# Minibinder design against hydrogen peroxide-dependent heme synthase

Target sequence: MDKLSEVITNSSLTTFGGGQSGTWKVISIITIVGQPLELVQRIEIIKTKYLLDKTNYKWFLRGVTSNLRYTTKEENATLDKTPSVLDRPDYKYAALIPIKKSEEWWLLTQDERRKIFEDTSRHISYSSKFLSTIARKLYHSKDIGENFDFLTWFEFAPEHSHQFDELVNYLRNTEEWKYVTREIDIRLVRDDKDK

Starting binder sequence: SRDSLAGLSEEDLAWLVSLLENRPGSFPFFREIAERFGDSDRAGRREGIRFFEELLRRVDPDNRAARRFLRRLIRFLRERQ

Every structure and binding outcome described here is computed rather than measured.

## Trial 1

The binder takes leucine in place of Asp12, glutamine in place of Arg23, tyrosine in place of Phe29 and alanine in place of Glu47. Predicted affinity falls sharply from the starting design, with no reliable pose. Leucine cannot make Asp12's hydrogen bonds to the backbone of target Leu51 and Leu52, and tyrosine brings a hydroxyl toward nonpolar target Leu13. Either could contribute.

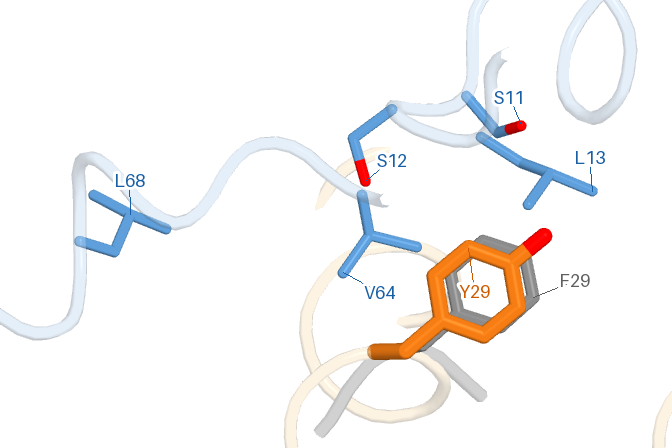
Tyrosine in place of Phe29 near target Leu13 and Val64, with the old side chain gray, the new orange and target residues blue. Each close-up shows one of several predicted models, with close polar atoms joined by dashes; the text goes by what most predictions agree on, which may be fewer bonds.

## Trial 2

Alanine in place of Ser9, glutamate in place of Asp12, leucine in place of Arg36 and glutamate in place of Asp39 are predicted to improve binding. The longer Glu12 trades its contacts with target Leu51 and Leu52 for a salt bridge to target Lys54, which binder Glu11 also engages. In helix 2, Leu36 gives up a hydrogen bond to the backbone of target Asn10 but still rests against target Val7 and Ser11. Binder positions 9 and 39 make no lasting contact. Charge pairing and nonpolar packing may both help, and this variant becomes the current lead.

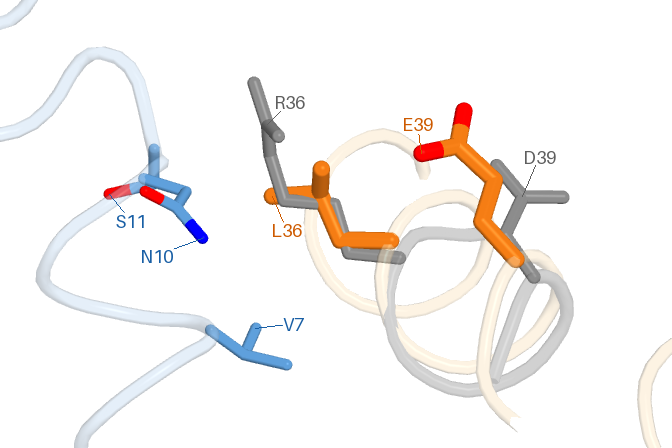
Leucine in place of Arg36 and glutamate in place of Asp39, with target Val7, Asn10 and Ser11.

## Trial 3

With isoleucine in place of Leu19, leucine in place of both Glu32 and Phe37, and alanine in place of Gly44, the binder comes out far behind in the prediction. No dependable pose emerges. Likely costs are the loss of Glu32's hydrogen bonds to target Ser12 and of the Phe37 ring lying against target Lys3, Leu4 and Val7.

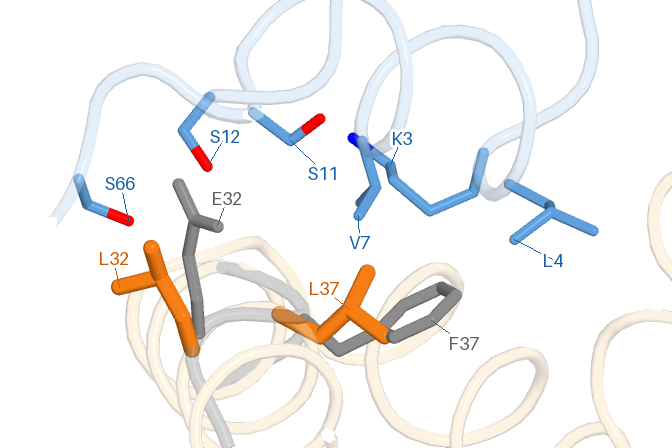
Leucine in place of Glu32 and Phe37, overlaid on the earlier pose near target Leu4, Val7 and Ser12.

## Trial 4

Serine in place of Asp3, arginine in place of Glu11, and glutamine in place of both Leu19 and Phe29 are predicted to impair binding severely. Placement is uncertain, but the chemistry suggests reasons. Arg11 could repel target Lys54, and the polar glutamines replace side chains that covered hydrophobic target residues: Ile144 for binder position 19, Leu13 and Val64 for position 29.

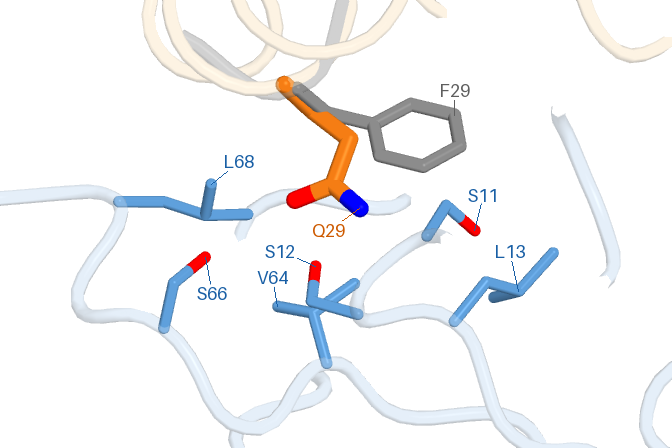
Glutamine in place of Phe29, overlaid on the earlier pose near target Leu13 and Val64.

## Trial 5

The binder receives asparagine in place of Ser4 and glutamine in place of Leu19, and predicted affinity falls steeply. Gln19 only grazes target Ile144, which leucine had packed against, and binder Trp15 loses its hydrogen bond to that residue's backbone. Since binder position 4 has no persistent contact before or after, the loss of nonpolar packing at 19 is the likelier cause.

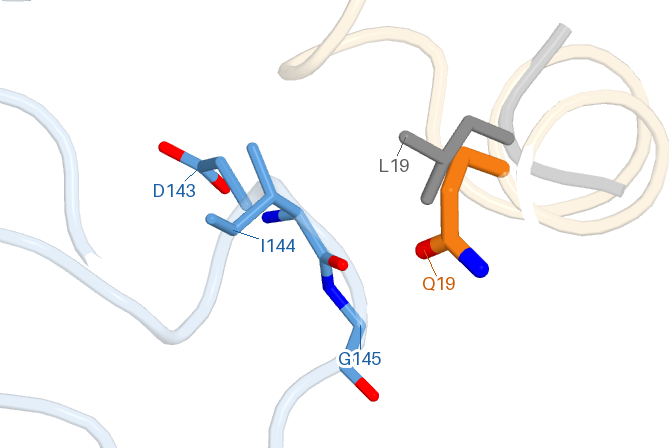
Glutamine in place of Leu19 beside target Asp143, Ile144 and Gly145.

## Trial 6

This trial combines asparagine in place of Glu11, methionine in place of Gly25, tyrosine in place of Phe37 and threonine in place of Phe51. It comes out far behind in the prediction, without a trustworthy pose. Asn11 cannot form the salt bridge to target Lys54, and Met25 may crowd target Asp143. Both binder phenylalanines bordering target Leu4 also give way to more polar residues.

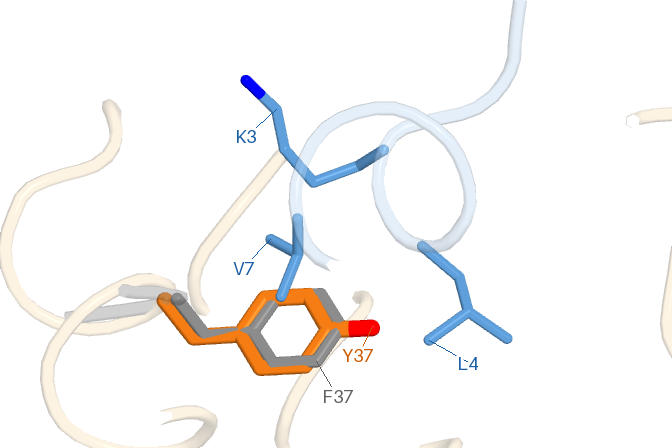
Tyrosine in place of Phe37, overlaid on the earlier pose near target Lys3, Leu4 and Val7.

## Trial 7

Predicted affinity falls greatly with arginine in place of Glu32 and valine in place of Ile33, and the binder finds no settled position. Arginine cannot accept hydrogen bonds as glutamate can at target Ser12, while the shorter valine may leave a gap beside target Val7.

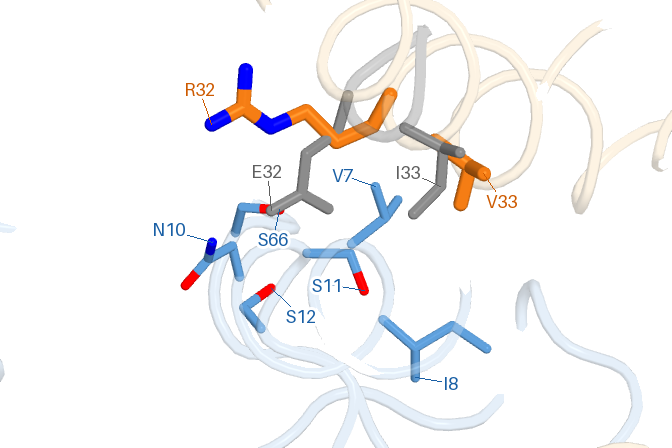
Arginine in place of Glu32 and valine in place of Ile33, near target Val7, Ile8 and Ser12.

## Trial 8

The changes are isoleucine in place of Leu8, leucine in place of Glu11, valine in place of Glu12 and serine in place of Arg23. Together they are predicted to impair binding severely, leaving the pose unresolved. Removing the helix 1 carboxylates that paired with target Lys54 is a plausible cause, though the binder's contacts with target Leu4 and Gly145 may also suffer.

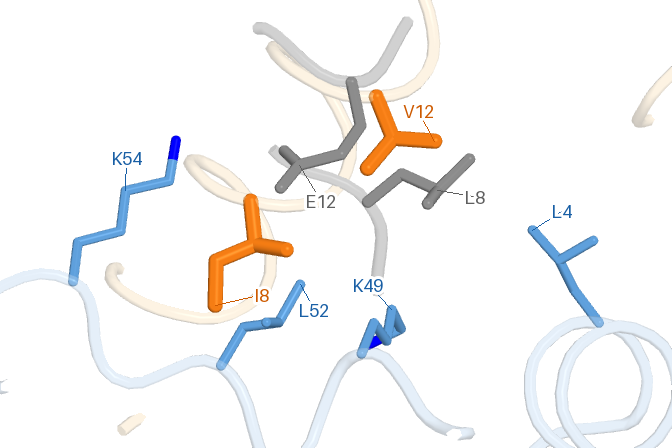
Isoleucine in place of Leu8 and valine in place of Glu12, overlaid on the earlier pose near target Leu4 and Lys54.

## Trial 9

With phenylalanine in place of Leu16, valine in place of Leu19, threonine in place of Arg23 and alanine in place of Gly25, predicted affinity rises. Phe16 reaches target Ile8, where leucine had no stable contact, and Val19 keeps nonpolar contact with target Ile144. Thr23 lies along target Asp143 through Gly145, whereas arginine met only Gly145, and Ala25 firms up a glancing contact with target Asp143. A closer fit to this target loop and the added aromatic packing may share the credit. All four changes enter the current lead.

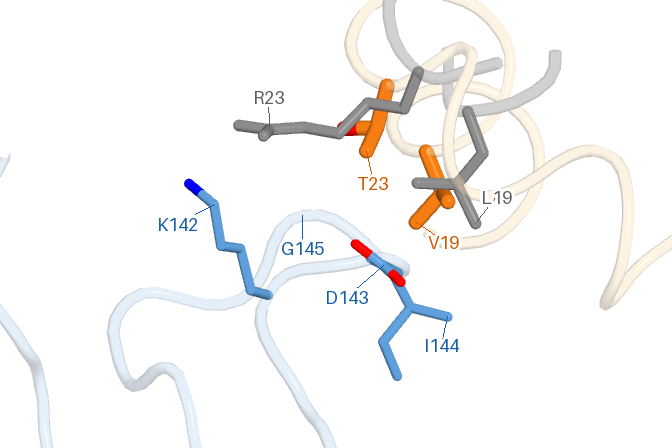
Threonine in place of Arg23 and valine in place of Leu19, beside target Lys142 through Gly145.

## Trial 10

Methionine in place of Leu36, asparagine in place of Gly44, glutamine in place of Glu47 and alanine in place of Phe51 put the binder far behind in the prediction. Its pose is unreliable. Gln47 removes a negative charge close to target Asp2, which might have helped, but alanine is probably too small to cover target Leu4 as Phe51 did.

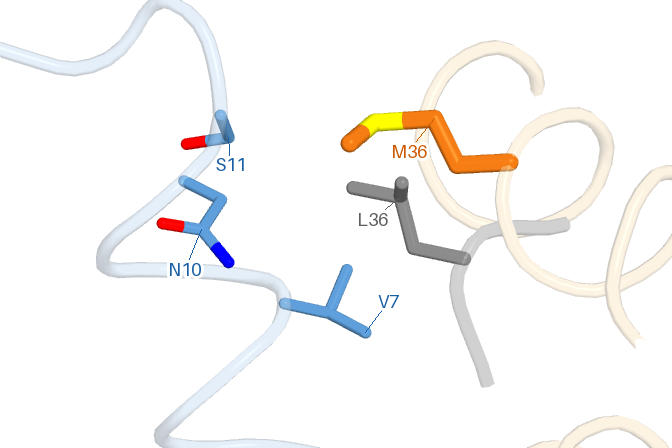
Methionine in place of Leu36 near target Val7, Asn10 and Ser11.

## Trial 11

Leucine in place of Glu32 and valine in place of Leu36 are predicted to impair binding greatly, and no convincing pose forms. As in trials 3 and 7, the binder loses the carboxylate that engages target Ser12. That recurrence suggests its hydrogen bonds matter, although Val36 may also fall short of target Val7.

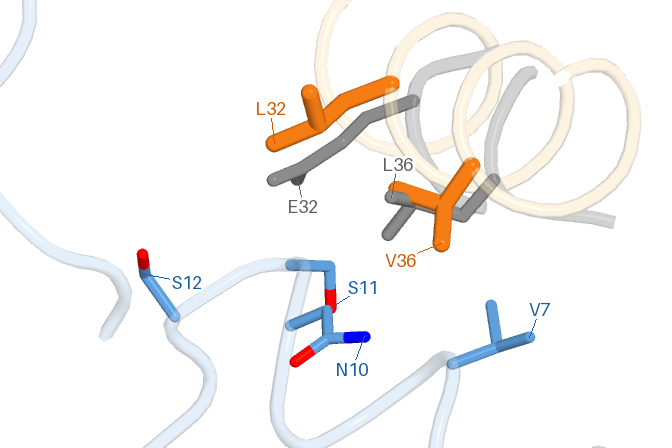
Leucine in place of Glu32 and valine in place of Leu36, near target Val7, Ser11 and Ser12.

## Trial 12

Given glutamine in place of Leu5 and aspartate in place of Phe51, the binder shows a steep fall in predicted affinity and no well-defined pose. Leu5 had no regular target contact, so suspicion rests on helix 3, where a charge replaces the ring against hydrophobic target Leu4.

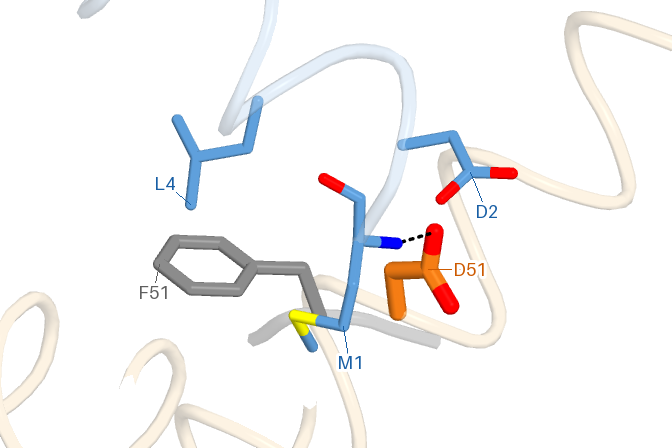
Aspartate in place of Phe51 near target Met1, Asp2 and Leu4.

## Trial 13

Valine in place of Ala6, arginine in place of Phe37, threonine in place of Ser40 and aspartate in place of Glu47 come out far behind in the prediction. The binder's placement is doubtful. Arg37 would bring positive charge beside target Lys3 and suit target Leu4 and Val7 poorly, while the shorter Asp47 may miss glutamate's hydrogen bond to the backbone of target Lys3.

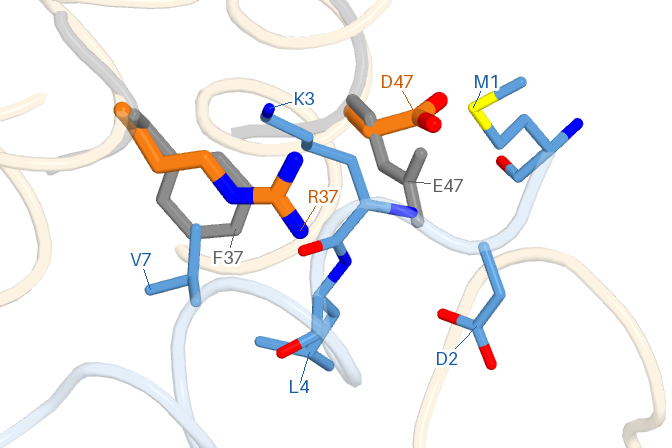
Arginine in place of Phe37 and aspartate in place of Glu47, overlaid on the earlier pose near target Lys3, Leu4 and Val7.

## Trial 14

Isoleucine in place of Leu8 and alanine in place of Val17 are predicted to improve binding. In the binder's opening loop, Leu8 only brushed target Lys49 and Tyr50, whereas Ile8 settles against target Leu4. Binder position 17 remains without steady contact. Elsewhere, binder Asn22 gains hydrogen bonds to the backbone of target Lys142 and Asp143, while binder Thr23 leaves target Asp143 and Ile144. The gain may reflect the new packing or this rearrangement, and Ile8 now seems an unlikely culprit in trial 8. The pair joins the current lead.

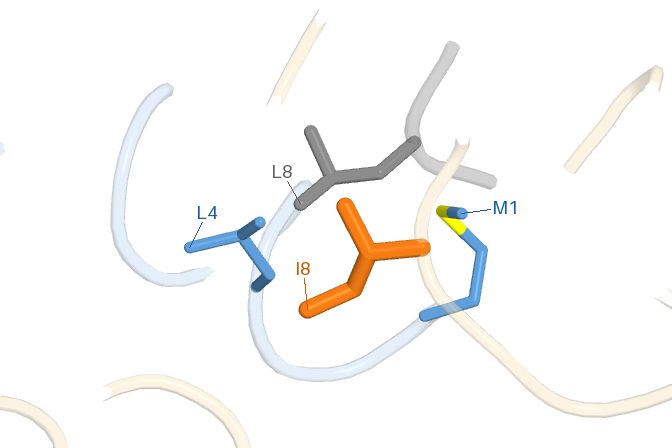
Isoleucine in place of Leu8 near target Met1 and Leu4, with the old binder overlaid on the new pose.

## Trial 15

The binder takes leucine in place of each of Phe29, Phe37 and Ser40, and glycine in place of Leu36. Predicted affinity falls sharply. Leu29 no longer reaches target Ile144, Leu37 loses target Lys3, and Gly36 scarcely meets target Val7. The pose moves, and binder Asn22 loses its hydrogen bonds. New contacts, including Leu40 on target Val7 and a salt bridge from binder Asp41 to target Lys3, apparently cannot offset the smaller side chains along helix 2.

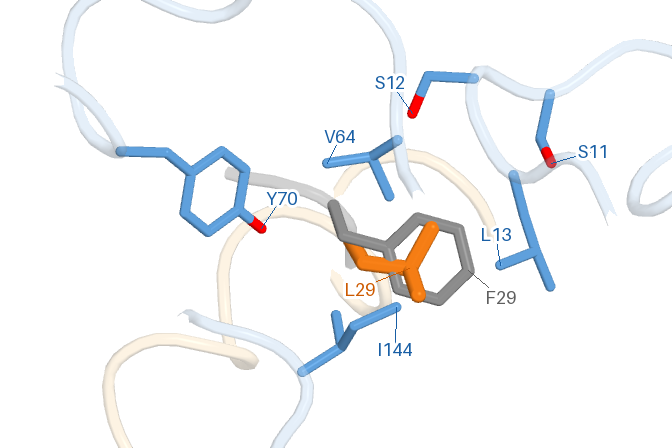
Leucine in place of Phe29 near target Leu13, Val64 and Ile144.

## Trial 16

Leucine in place of Ile8, phenylalanine in place of Ala9, glutamate in place of Asn22 and histidine in place of Phe37 are predicted to impair binding severely. No credible pose results. Glutamate cannot donate hydrogen bonds to the target backbone as asparagine can, and target Asp143 may repel it. Leu8 and the more polar His37 could also loosen packing around target Leu4.

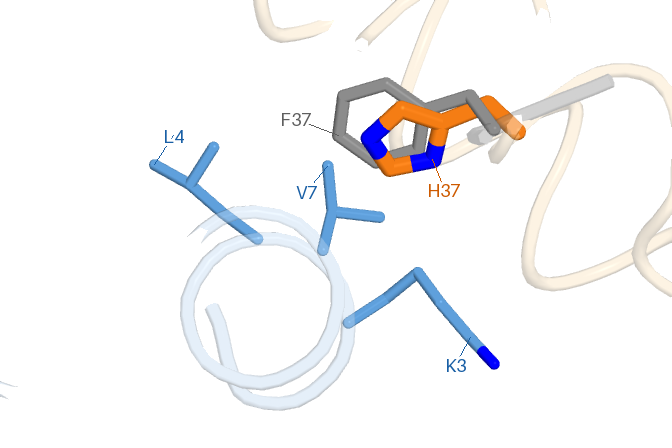
Histidine in place of Phe37, overlaid on the earlier pose near target Lys3, Leu4 and Val7.

## Final design and what the predictions favor

The best design is that of trial 14, which also carries the changes from trials 2 and 9. It comes out far ahead of the starting binder in the prediction, with a confidently modelled interface.

Final binder sequence: SRDSLAGIAEEELAWFASVLENTPASFPFFREIAELFGESDRAGRREGIRFFEELLRRVDPDNRAARRFLRRLIRFLRERQ

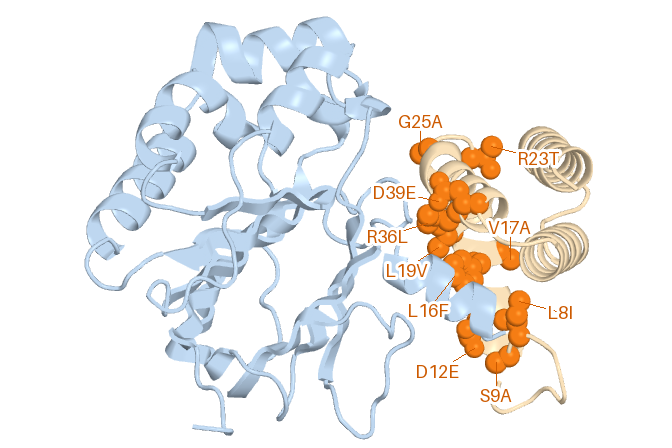
The final complex, with the target pale blue, the binder pale orange and side chains that differ from the start as orange spheres.

Because changes always came in groups, preferences at single positions are inferred. The predictions favor hydrophobic coverage of the target's first helix: binder Ile8, Phe37 and Phe51 on target Leu4, binder Ile33, Leu36 and Phe37 on target Val7, and binder Phe16 and Ile33 on target Ile8. Binder Trp15 and Phe29 cover target Leu13, with Phe29 also reaching target Val64. At the target's Lys142 to Gly145 loop, they favor a nonpolar side chain at binder position 19 and compact residues at 23 and 25.

The favored polar contacts are binder Glu32 with target Ser12, binder Asn22 with the backbone of target Lys142 and Asp143, and binder Glu12, which in the final model hydrogen-bonds to target Tyr50 rather than pairing with Lys54. The predictions argue against removing these groups, placing glutamine at binder position 19, or replacing binder Phe29, Phe37 or Phe51 with smaller or more polar side chains.